# Side-chain swaps in a nanobody against a cyanobacterial thioesterase

The target is a thioesterase from Cyanophyceae, or possibly one domain of it. Its site combines strands, a neighboring helical surface and a few loop residues.

Target sequence: MRETWFIYPVQVYPQDTDYAGVAWHGSYIHWLERARVAWLQGRGLNFSDLVAAGCDLPVVDVAIRYYKPIFLGEEILVKARPRPRQGVRLVWDYELTRQAERVCTATVALAPLERSTGKLYRRLPDLLAQVLDA

Starting nanobody: QVQLQESGGGLVQPGGSLRLSCAASGFTVNDYYMYWVRQAPGEGREWVSVIFRNSDNTYYADSVKGRFTIARDNVKNTLYLLMDSLKSDDTAVYYCAALEAPRGPFHFIFHWGQGTQVTVSS

Co-folded model of the target and the binder:
Amino acid sequence: MRETWFIYPVQVYPQDTDYAGVAWHGSYIHWLERARVAWLQGRGLNFSDLVAAGCDLPVVDVAIRYYKPIFLGEEILVKARPRPRQGVRLVWDYELTRQAERVCTATVALAPLERSTGKLYRRLPDLLAQVLDA
Amino acid sequence: QVQLQESGGGLVQPGGSLRLSCAASGFTVNDYYMYWVRQAPGEGREWVSVIFRNSDNTYYADSVKGRFTIARDNVKNTLYLLMDSLKSDDTAVYYCAALEAPRGPFHFIFHWGQGTQVTVSS
Repeated sequence: MRETWFIYPVQVYPQDTDYAGVAWHGSYIHWLERARVAWLQGRGLNFSDLVAAGCDLPVVDVAIRYYKPIFLGEEILVKARPRPRQGVRLVWDYELTRQAERVCTATVALAPLERSTGKLYRRLPDLLAQVLDA
Repeated sequence: QVQLQESGGGLVQPGGSLRLSCAASGFTVNDYYMYWVRQAPGEGREWVSVIFRNSDNTYYADSVKGRFTIARDNVKNTLYLLMDSLKSDDTAVYYCAALEAPRGPFHFIFHWGQGTQVTVSS
């Protein structure tokens, strides 16, 4: 089953930019994370339940390609969707657009870990599978 | 208490029009990002449209662009989806959703309605 794009709107504020009004690369990472978290919570993921289960969701890979700069005062759409799941690795695709123009693409991979041991799960915990496989 | 109630779904012929409503209580629709989301049987959820909080900026999925219009009535505290040129592929349960401003890291709250069925069939 193919996931459609989730749309996370972003207003670009001064704290997102350098002194010349250009978004710095750390802002992109924050926007990607917020879109992913909003998607997960919109599908019913309760992050306190992850904490209670001892399940961490570390990012293990980030790839970002910048095509055009993003400026202070602009409105950006962060389009996010998970790839079809294969095993326990979670991979997200992103496109950032400004007025339908693609300005950035990204992928982010996460590997759920059991906090107490630091080990990867062999099977995705049910609370994650319920959200991602729906 | 935050509540969303969709209405206006029904059976319509291809090429027809329909207006969905989402009455909101417990919050002001203008303060939230408001979404329409649909789900057809055996398919994933599709994020159809969003209207920005405190703004008239909107986004539409490619599948509905040019045919659907999202609108907000702040006096009635109601979100609308105006659907024109309906096709069989538009058959789905349509949900209204509101995204609260985050209260902290990892604290995004979506509020969902119960859904209203739209069926496009001759």

All structures and outcomes here are computed predictions, plausible but untested by experiment. Residues are numbered sequentially along each chain, without an antibody numbering scheme. Each mutant is made from and compared with the template, meaning the best design so far.

## 1. Position 102

Should proline 102 to glutamine be considered a gain-of-binding swap?

No, it is predicted to lose binding. The CDR3 proline only grazes target Arg34, yet the mutant cannot be placed reliably on the target. The rigid ring may help shape this version of the loop.

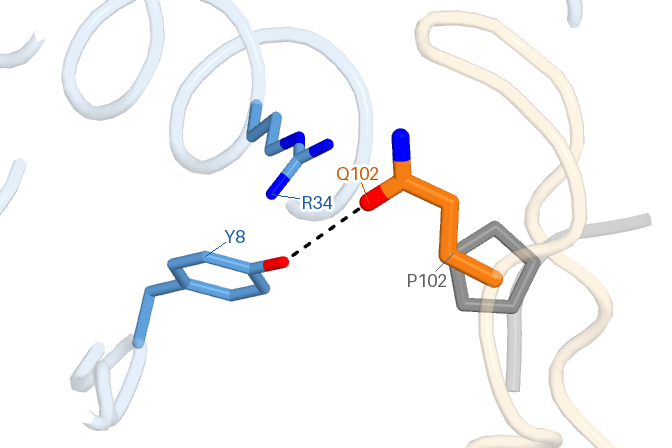
Proline 102 to glutamine beside target Tyr8 and Arg34, with the old side chain gray, the new one orange and target residues blue. These views use one predicted model apiece and draw its polar contacts as dashes; the text follows the consensus of the predictions, so the two can differ.

## 2. Position 50

Is valine 50 to isoleucine likely to harm binding?

No, it is predicted to be neutral. This CDR2 valine rests on target Ile7. Isoleucine also reaches target Pro9, but binder Phe106 loses contact with target Phe47. The template stays.

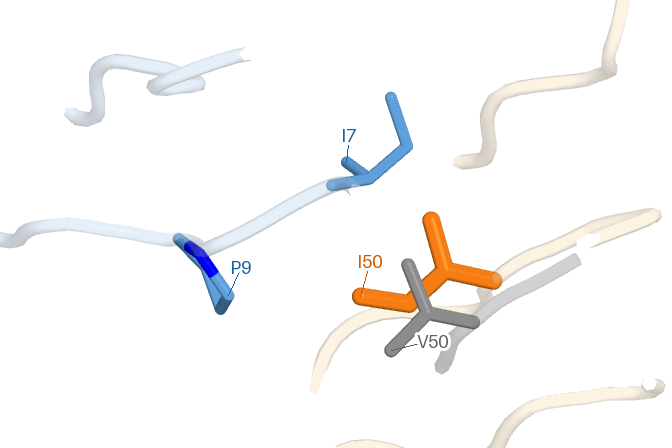
Valine 50 to isoleucine, with target Ile7 and Pro9.

## 3. Position 35

Does tyrosine 35 to valine raise, lower or preserve binding?

It sharply lowers predicted binding. The CDR1 tyrosine lies against target Phe6 and hydrogen-bonds to the backbone of target Ile7. Valine has neither the reach nor the hydroxyl, which probably explains why the mutant finds no convincing fit.

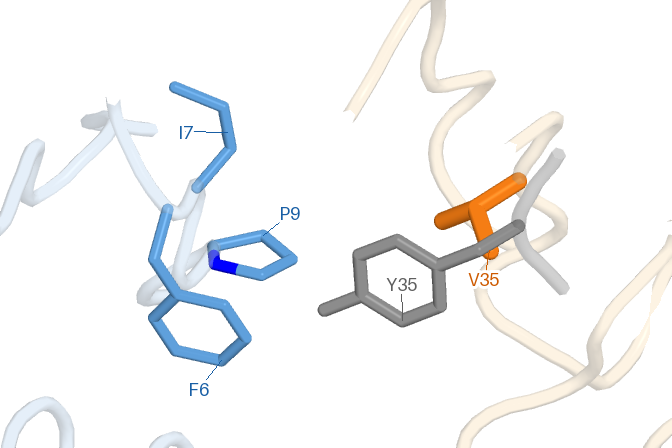
Tyrosine 35 to valine, with target Phe6, Ile7 and Pro9.

## 4. Positions 35 and 57

Gain, loss or no change from tyrosine 35 to isoleucine plus asparagine 57 to arginine?

A large predicted loss. The swaps remove both the tyrosine and the CDR2 amide that hydrogen-bonds to target Glu75, leaving the binding mode uncertain. Mutant 3 suggests that losing the tyrosine could be enough, but neither swap is isolated.

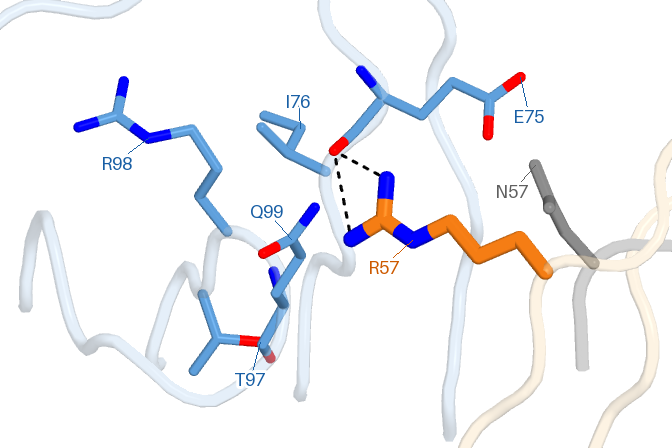
Asparagine 57 to arginine, with target Glu75, Ile76 and Arg98.

## 5. Positions 59 and 106

Does tyrosine 59 to phenylalanine, with phenylalanine 106 to leucine, compromise binding?

No, modelled binding is intact. Binder Phe59 keeps target Ile7 and Leu77 and adds Lys79, so the hydroxyl looks dispensable. Binder Leu106 keeps target Val37, trading Phe47 and a backbone hydrogen bond to Gln41 for Glu33 and Arg34. Neither swap is kept.

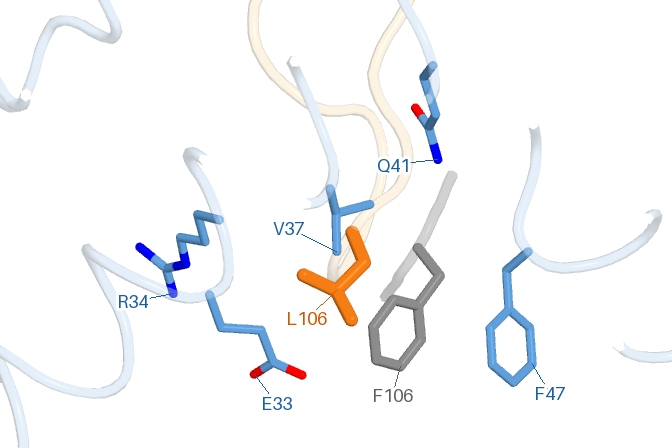
Phenylalanine 106 to leucine, with target Glu33, Arg34, Val37, Gln41 and Phe47.

## 6. Position 108

Consider phenylalanine 108 to serine. Does it raise, lower or preserve binding?

It preserves predicted binding. The CDR3 ring touches target Tyr8, Arg34, Val37, Ala38 and Gln41. Serine retains only Ala38 and the backbone hydrogen bond to Gln41, so the ring may contribute less than its contacts imply. The template is unchanged.

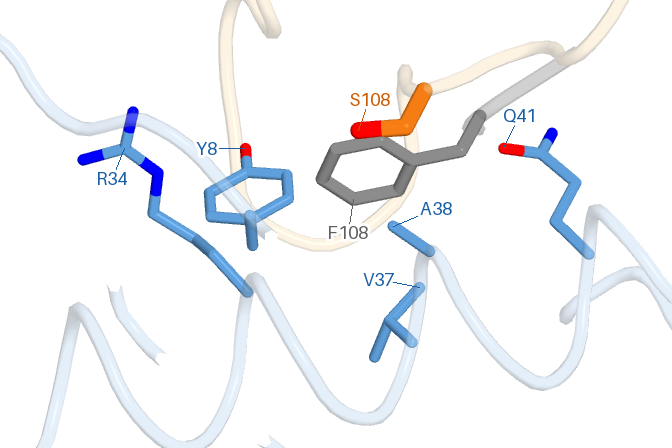
Phenylalanine 108 to serine, with target Tyr8, Arg34, Val37, Ala38 and Gln41.

## 7. Position 53

Should arginine 53 to lysine count as a gain-of-binding swap?

Yes, it is predicted to gain binding. The CDR2 arginine has no lasting target contact, whereas lysine's backbone hydrogen-bonds to target Gln11. Both are positively charged, so the slimmer side chain may simply let the loop settle better. This mutant becomes the template.

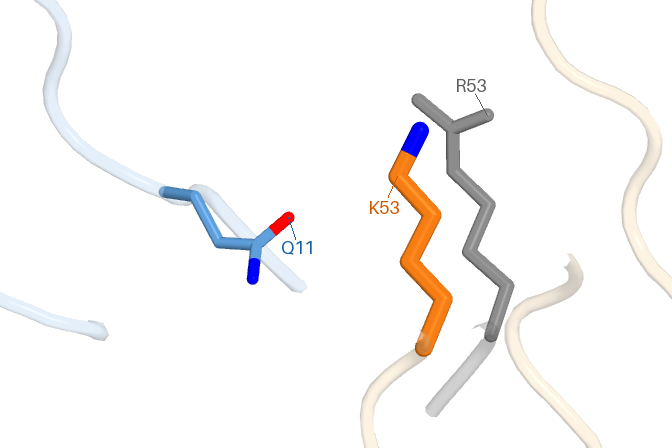
Arginine 53 to lysine, with target Gln11.

## 8. Positions 52 and 108

Is phenylalanine 52 to tyrosine, with phenylalanine 108 to leucine, likely to harm binding?

Yes, the expected harm is large. In the template, Phe52 covers target Pro9, Gln11, Glu75 and Leu77, while binder Phe108 lies mainly against the helical surface. The mutant has no dependable placement. An added hydroxyl might crowd the strands, though this pair alone cannot show which swap is responsible.

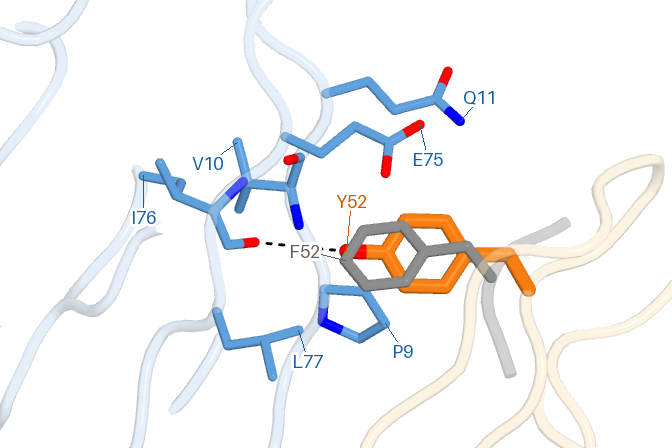
Phenylalanine 52 to tyrosine, with target Pro9, Gln11, Glu75 and Leu77.

## 9. Positions 102 and 106

Does proline 102 to glutamine, with phenylalanine 106 to leucine, raise, lower or preserve binding?

It raises computed binding. Binder Gln102 makes a backbone hydrogen bond to target Arg34, which proline only brushes. Binder Leu106 keeps target Glu33 and Val37 and adds Phe47. Backbone bonding to target Gln41 shifts from binder positions 106 and 108 to Phe110.

Neither swap brings a gain in its earlier setting, so the benefit may depend on their pairing or on binder Lys53. Both enter the template.

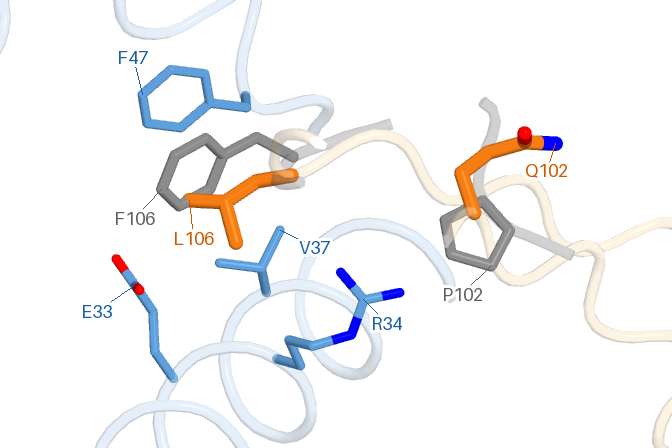
Phenylalanine 106 to leucine and proline 102 to glutamine, with target Glu33, Arg34, Val37 and Phe47.

## 10. Position 53

Gain, loss or no change from lysine 53 to proline?

A large computed loss. The backbone bond to target Gln11 disappears, binder Tyr33 and Phe52 also let go of that residue, and binder Tyr35 stops packing against target Ile7. Proline restricts the backbone and lacks an amide hydrogen, and either feature could upset this network.

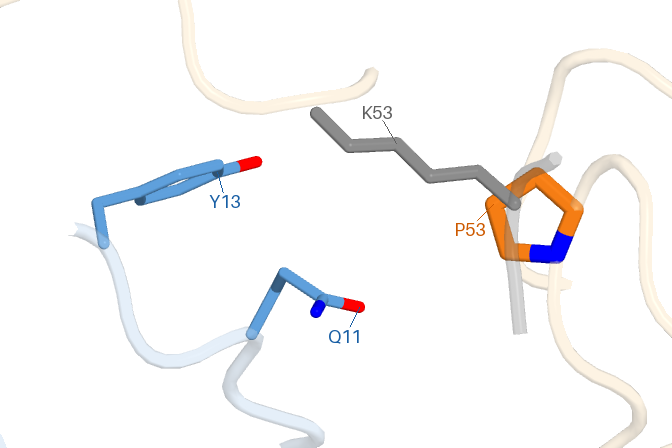
Lysine 53 to proline, with target Gln11 and Tyr13.

## 11. Position 52

Does phenylalanine 52 to tryptophan compromise binding?

Yes, predicted binding is compromised. Tryptophan keeps target Pro9, Glu75 and Leu77 but not Gln11, which also loses its hydrogen bonds with binder Tyr33 and Lys53. Although binder Val50 gains contact with target Ile7, the larger ring seems to fit the strands less well.

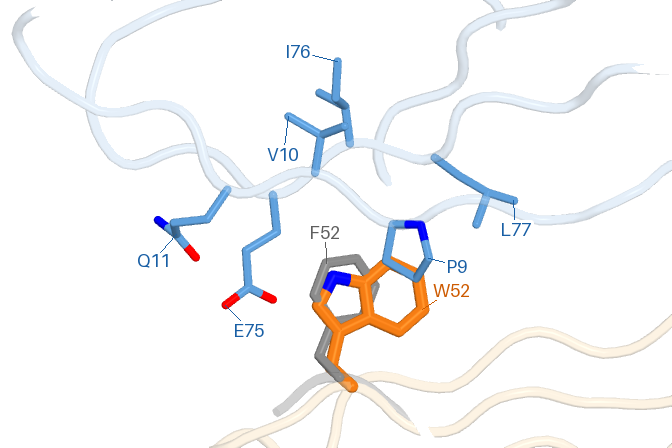
Phenylalanine 52 to tryptophan, with target Pro9, Gln11, Glu75 and Leu77.

## 12. Positions 52 and 110

Consider phenylalanine 52 to isoleucine with phenylalanine 110 to arginine. Is binding raised, lowered or preserved?

It is predicted to fall steeply. Binder Phe52 covers the strands, and Phe110 sits on target Phe6, Ala38 and Gly42. Without these rings, no clear docking position emerges. A charge on that nonpolar patch is plausibly costly, but either swap could contribute.

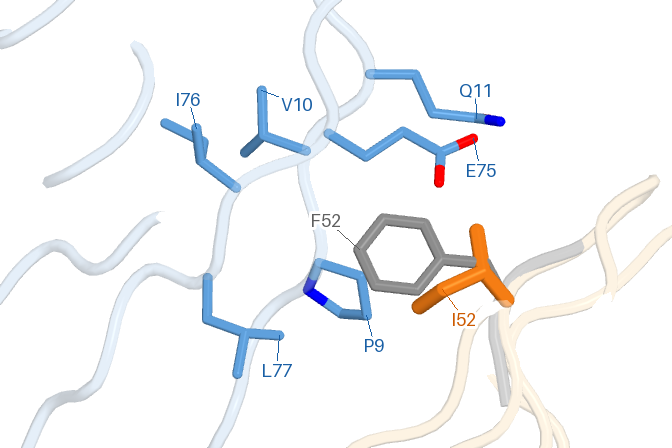
Phenylalanine 52 to isoleucine, with the mutant laid onto the template's pose beside target Pro9, Gln11, Glu75 and Leu77.

## 13. Positions 59 and 103

Should tyrosine 59 to leucine plus arginine 103 to valine be considered a gain-of-binding mutant?

No, it is expected to lose binding heavily. Template Tyr59 leans on target Leu77, and template Arg103 on target Tyr13. The mutant's placement is too uncertain to show whether the lost ring or the lost long, charged side chain matters more.

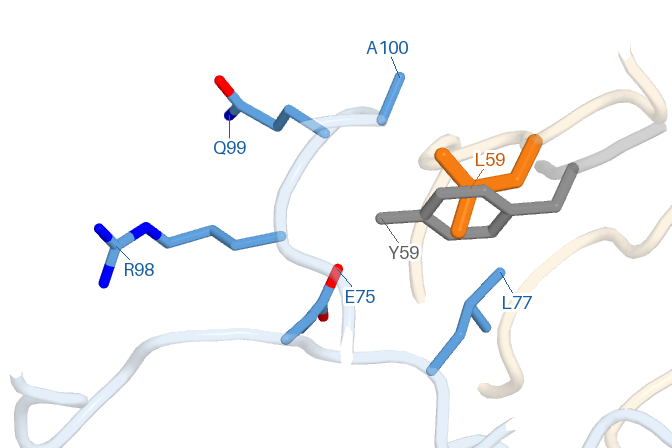
Tyrosine 59 to leucine, with target Glu75, Leu77 and Arg98.

## 14. Position 33

Is tyrosine 33 to glycine likely to harm binding?

No, it is modelled as neutral. Glycine gives up this CDR1 tyrosine's packing against target Pro9 and hydrogen bond to Gln11. Binder Phe52 exchanges target Gln11 for Ile76, and binder Val50 picks up target Ile7, perhaps compensating. The template keeps its tyrosine.

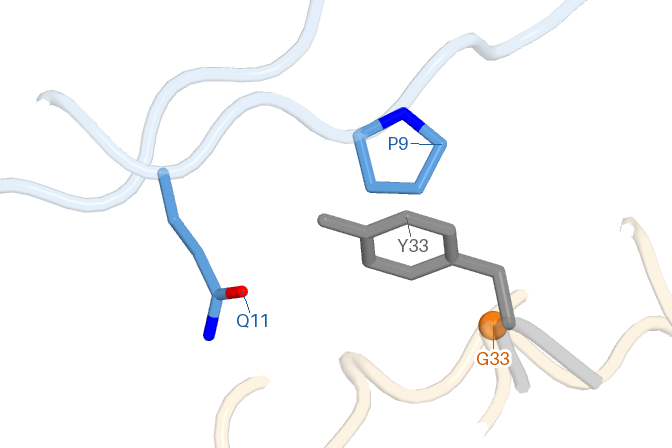
Tyrosine 33 to glycine, with target Pro9 and Gln11.

## 15. Position 110

Does phenylalanine 110 to isoleucine raise, lower or preserve binding?

It greatly lowers predicted binding. Isoleucine merely skims target Ala38 and Gly42, losing Phe6 and the backbone bond to Gln41. Being hydrophobic is apparently not enough: a flat ring probably lies over these small helix residues better than a branched chain can.

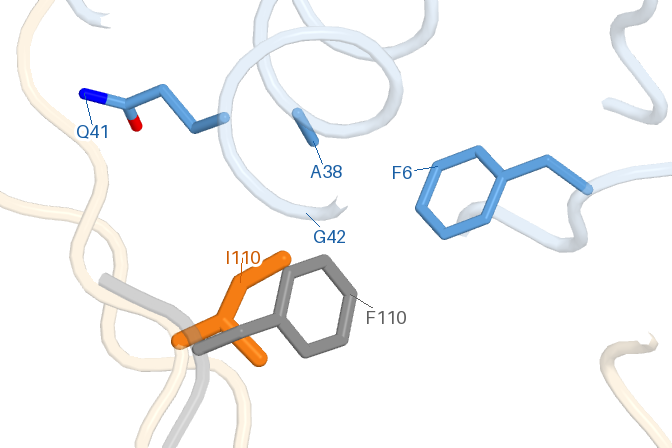
Phenylalanine 110 to isoleucine, with target Phe6, Ala38, Gln41 and Gly42.

## 16. Position 53

Gain, loss or no change from lysine 53 to arginine?

A large predicted loss. Arginine makes only glancing contact with target Tyr13, and target Gln11 loses its links to binder positions 33, 52 and 53. As in mutant 7, side-chain shape appears to matter even when charge is unchanged.

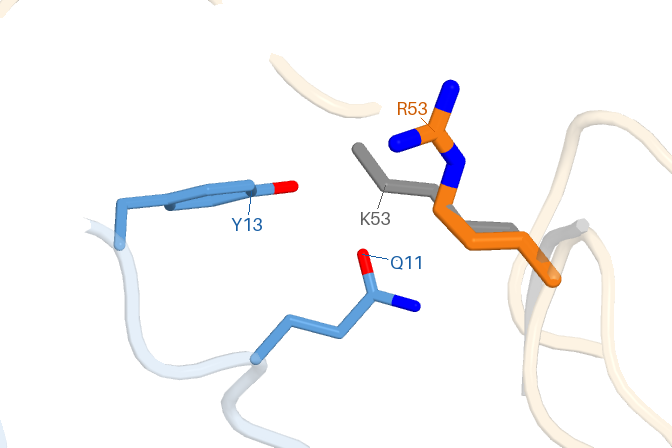
Lysine 53 to arginine, with target Gln11 and Tyr13.

## 17. Position 108

Does phenylalanine 108 to leucine compromise binding?

It doesn't; it greatly strengthens predicted binding. Leucine keeps target Arg34, Val37 and Ala38 while dropping Tyr8 and Gln41, and binder Tyr35 loses its packing against target Ile7. These contacts do not explain the gain, though a smaller side chain might ease crowding. The swap is kept, and it casts suspicion on Tyr52 in mutant 8, albeit on a different template.

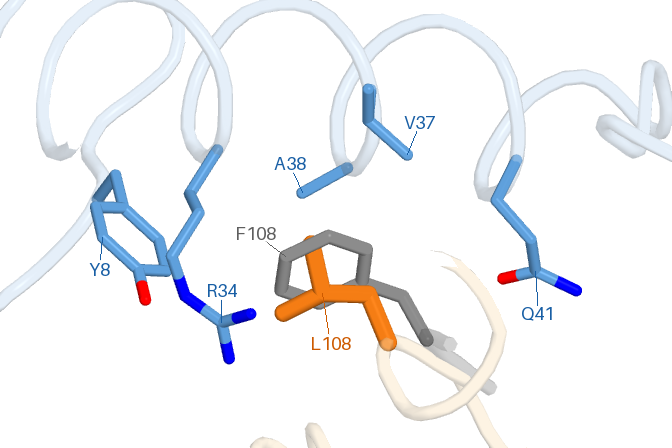
Phenylalanine 108 to leucine, with target Tyr8, Arg34, Val37, Ala38 and Gln41.

## Which design ranks best?

Mutant 17 does, with predicted binding far better than the starting nanobody's and a confidently modelled interface. It carries Lys53, Gln102, Leu106 and Leu108.

Final nanobody: QVQLQESGGGLVQPGGSLRLSCAASGFTVNDYYMYWVRQAPGEGREWVSVIFKNSDNTYYADSVKGRFTIARDNVKNTLYLLMDSLKSDDTAVYYCAALEAQRGPLHLIFHWGQGTQVTVSS

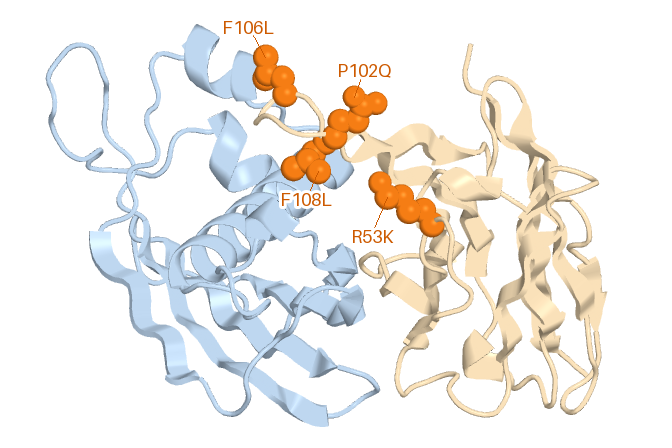
The whole final complex, with the target pale blue, the binder pale orange and side chains that differ from the start as orange spheres.

## What does this target want from a binder?

Along the strands, the predictions favor binder Tyr35, whose ring meets target Phe6 and whose hydroxyl can reach the Ile7 backbone. They also favor phenylalanine at binder position 52 and lysine at 53, both engaging target Gln11. Short branched residues at 35, tryptophan at 52, and proline or arginine at 53 are best avoided. Tyrosine or isoleucine at 52 and leucine at 59 are suspect, though tested only in pairs. Binder position 33 tolerates glycine, and 50 tolerates isoleucine.

On the helical surface, the predictions favor the flat ring of binder Phe110 over target Ala38 and Gly42, where isoleucine is a poor substitute. At binder position 108 they prefer leucine to phenylalanine, despite its fewer contacts, and they favor Leu106 together with Gln102 in a design that already carries Lys53.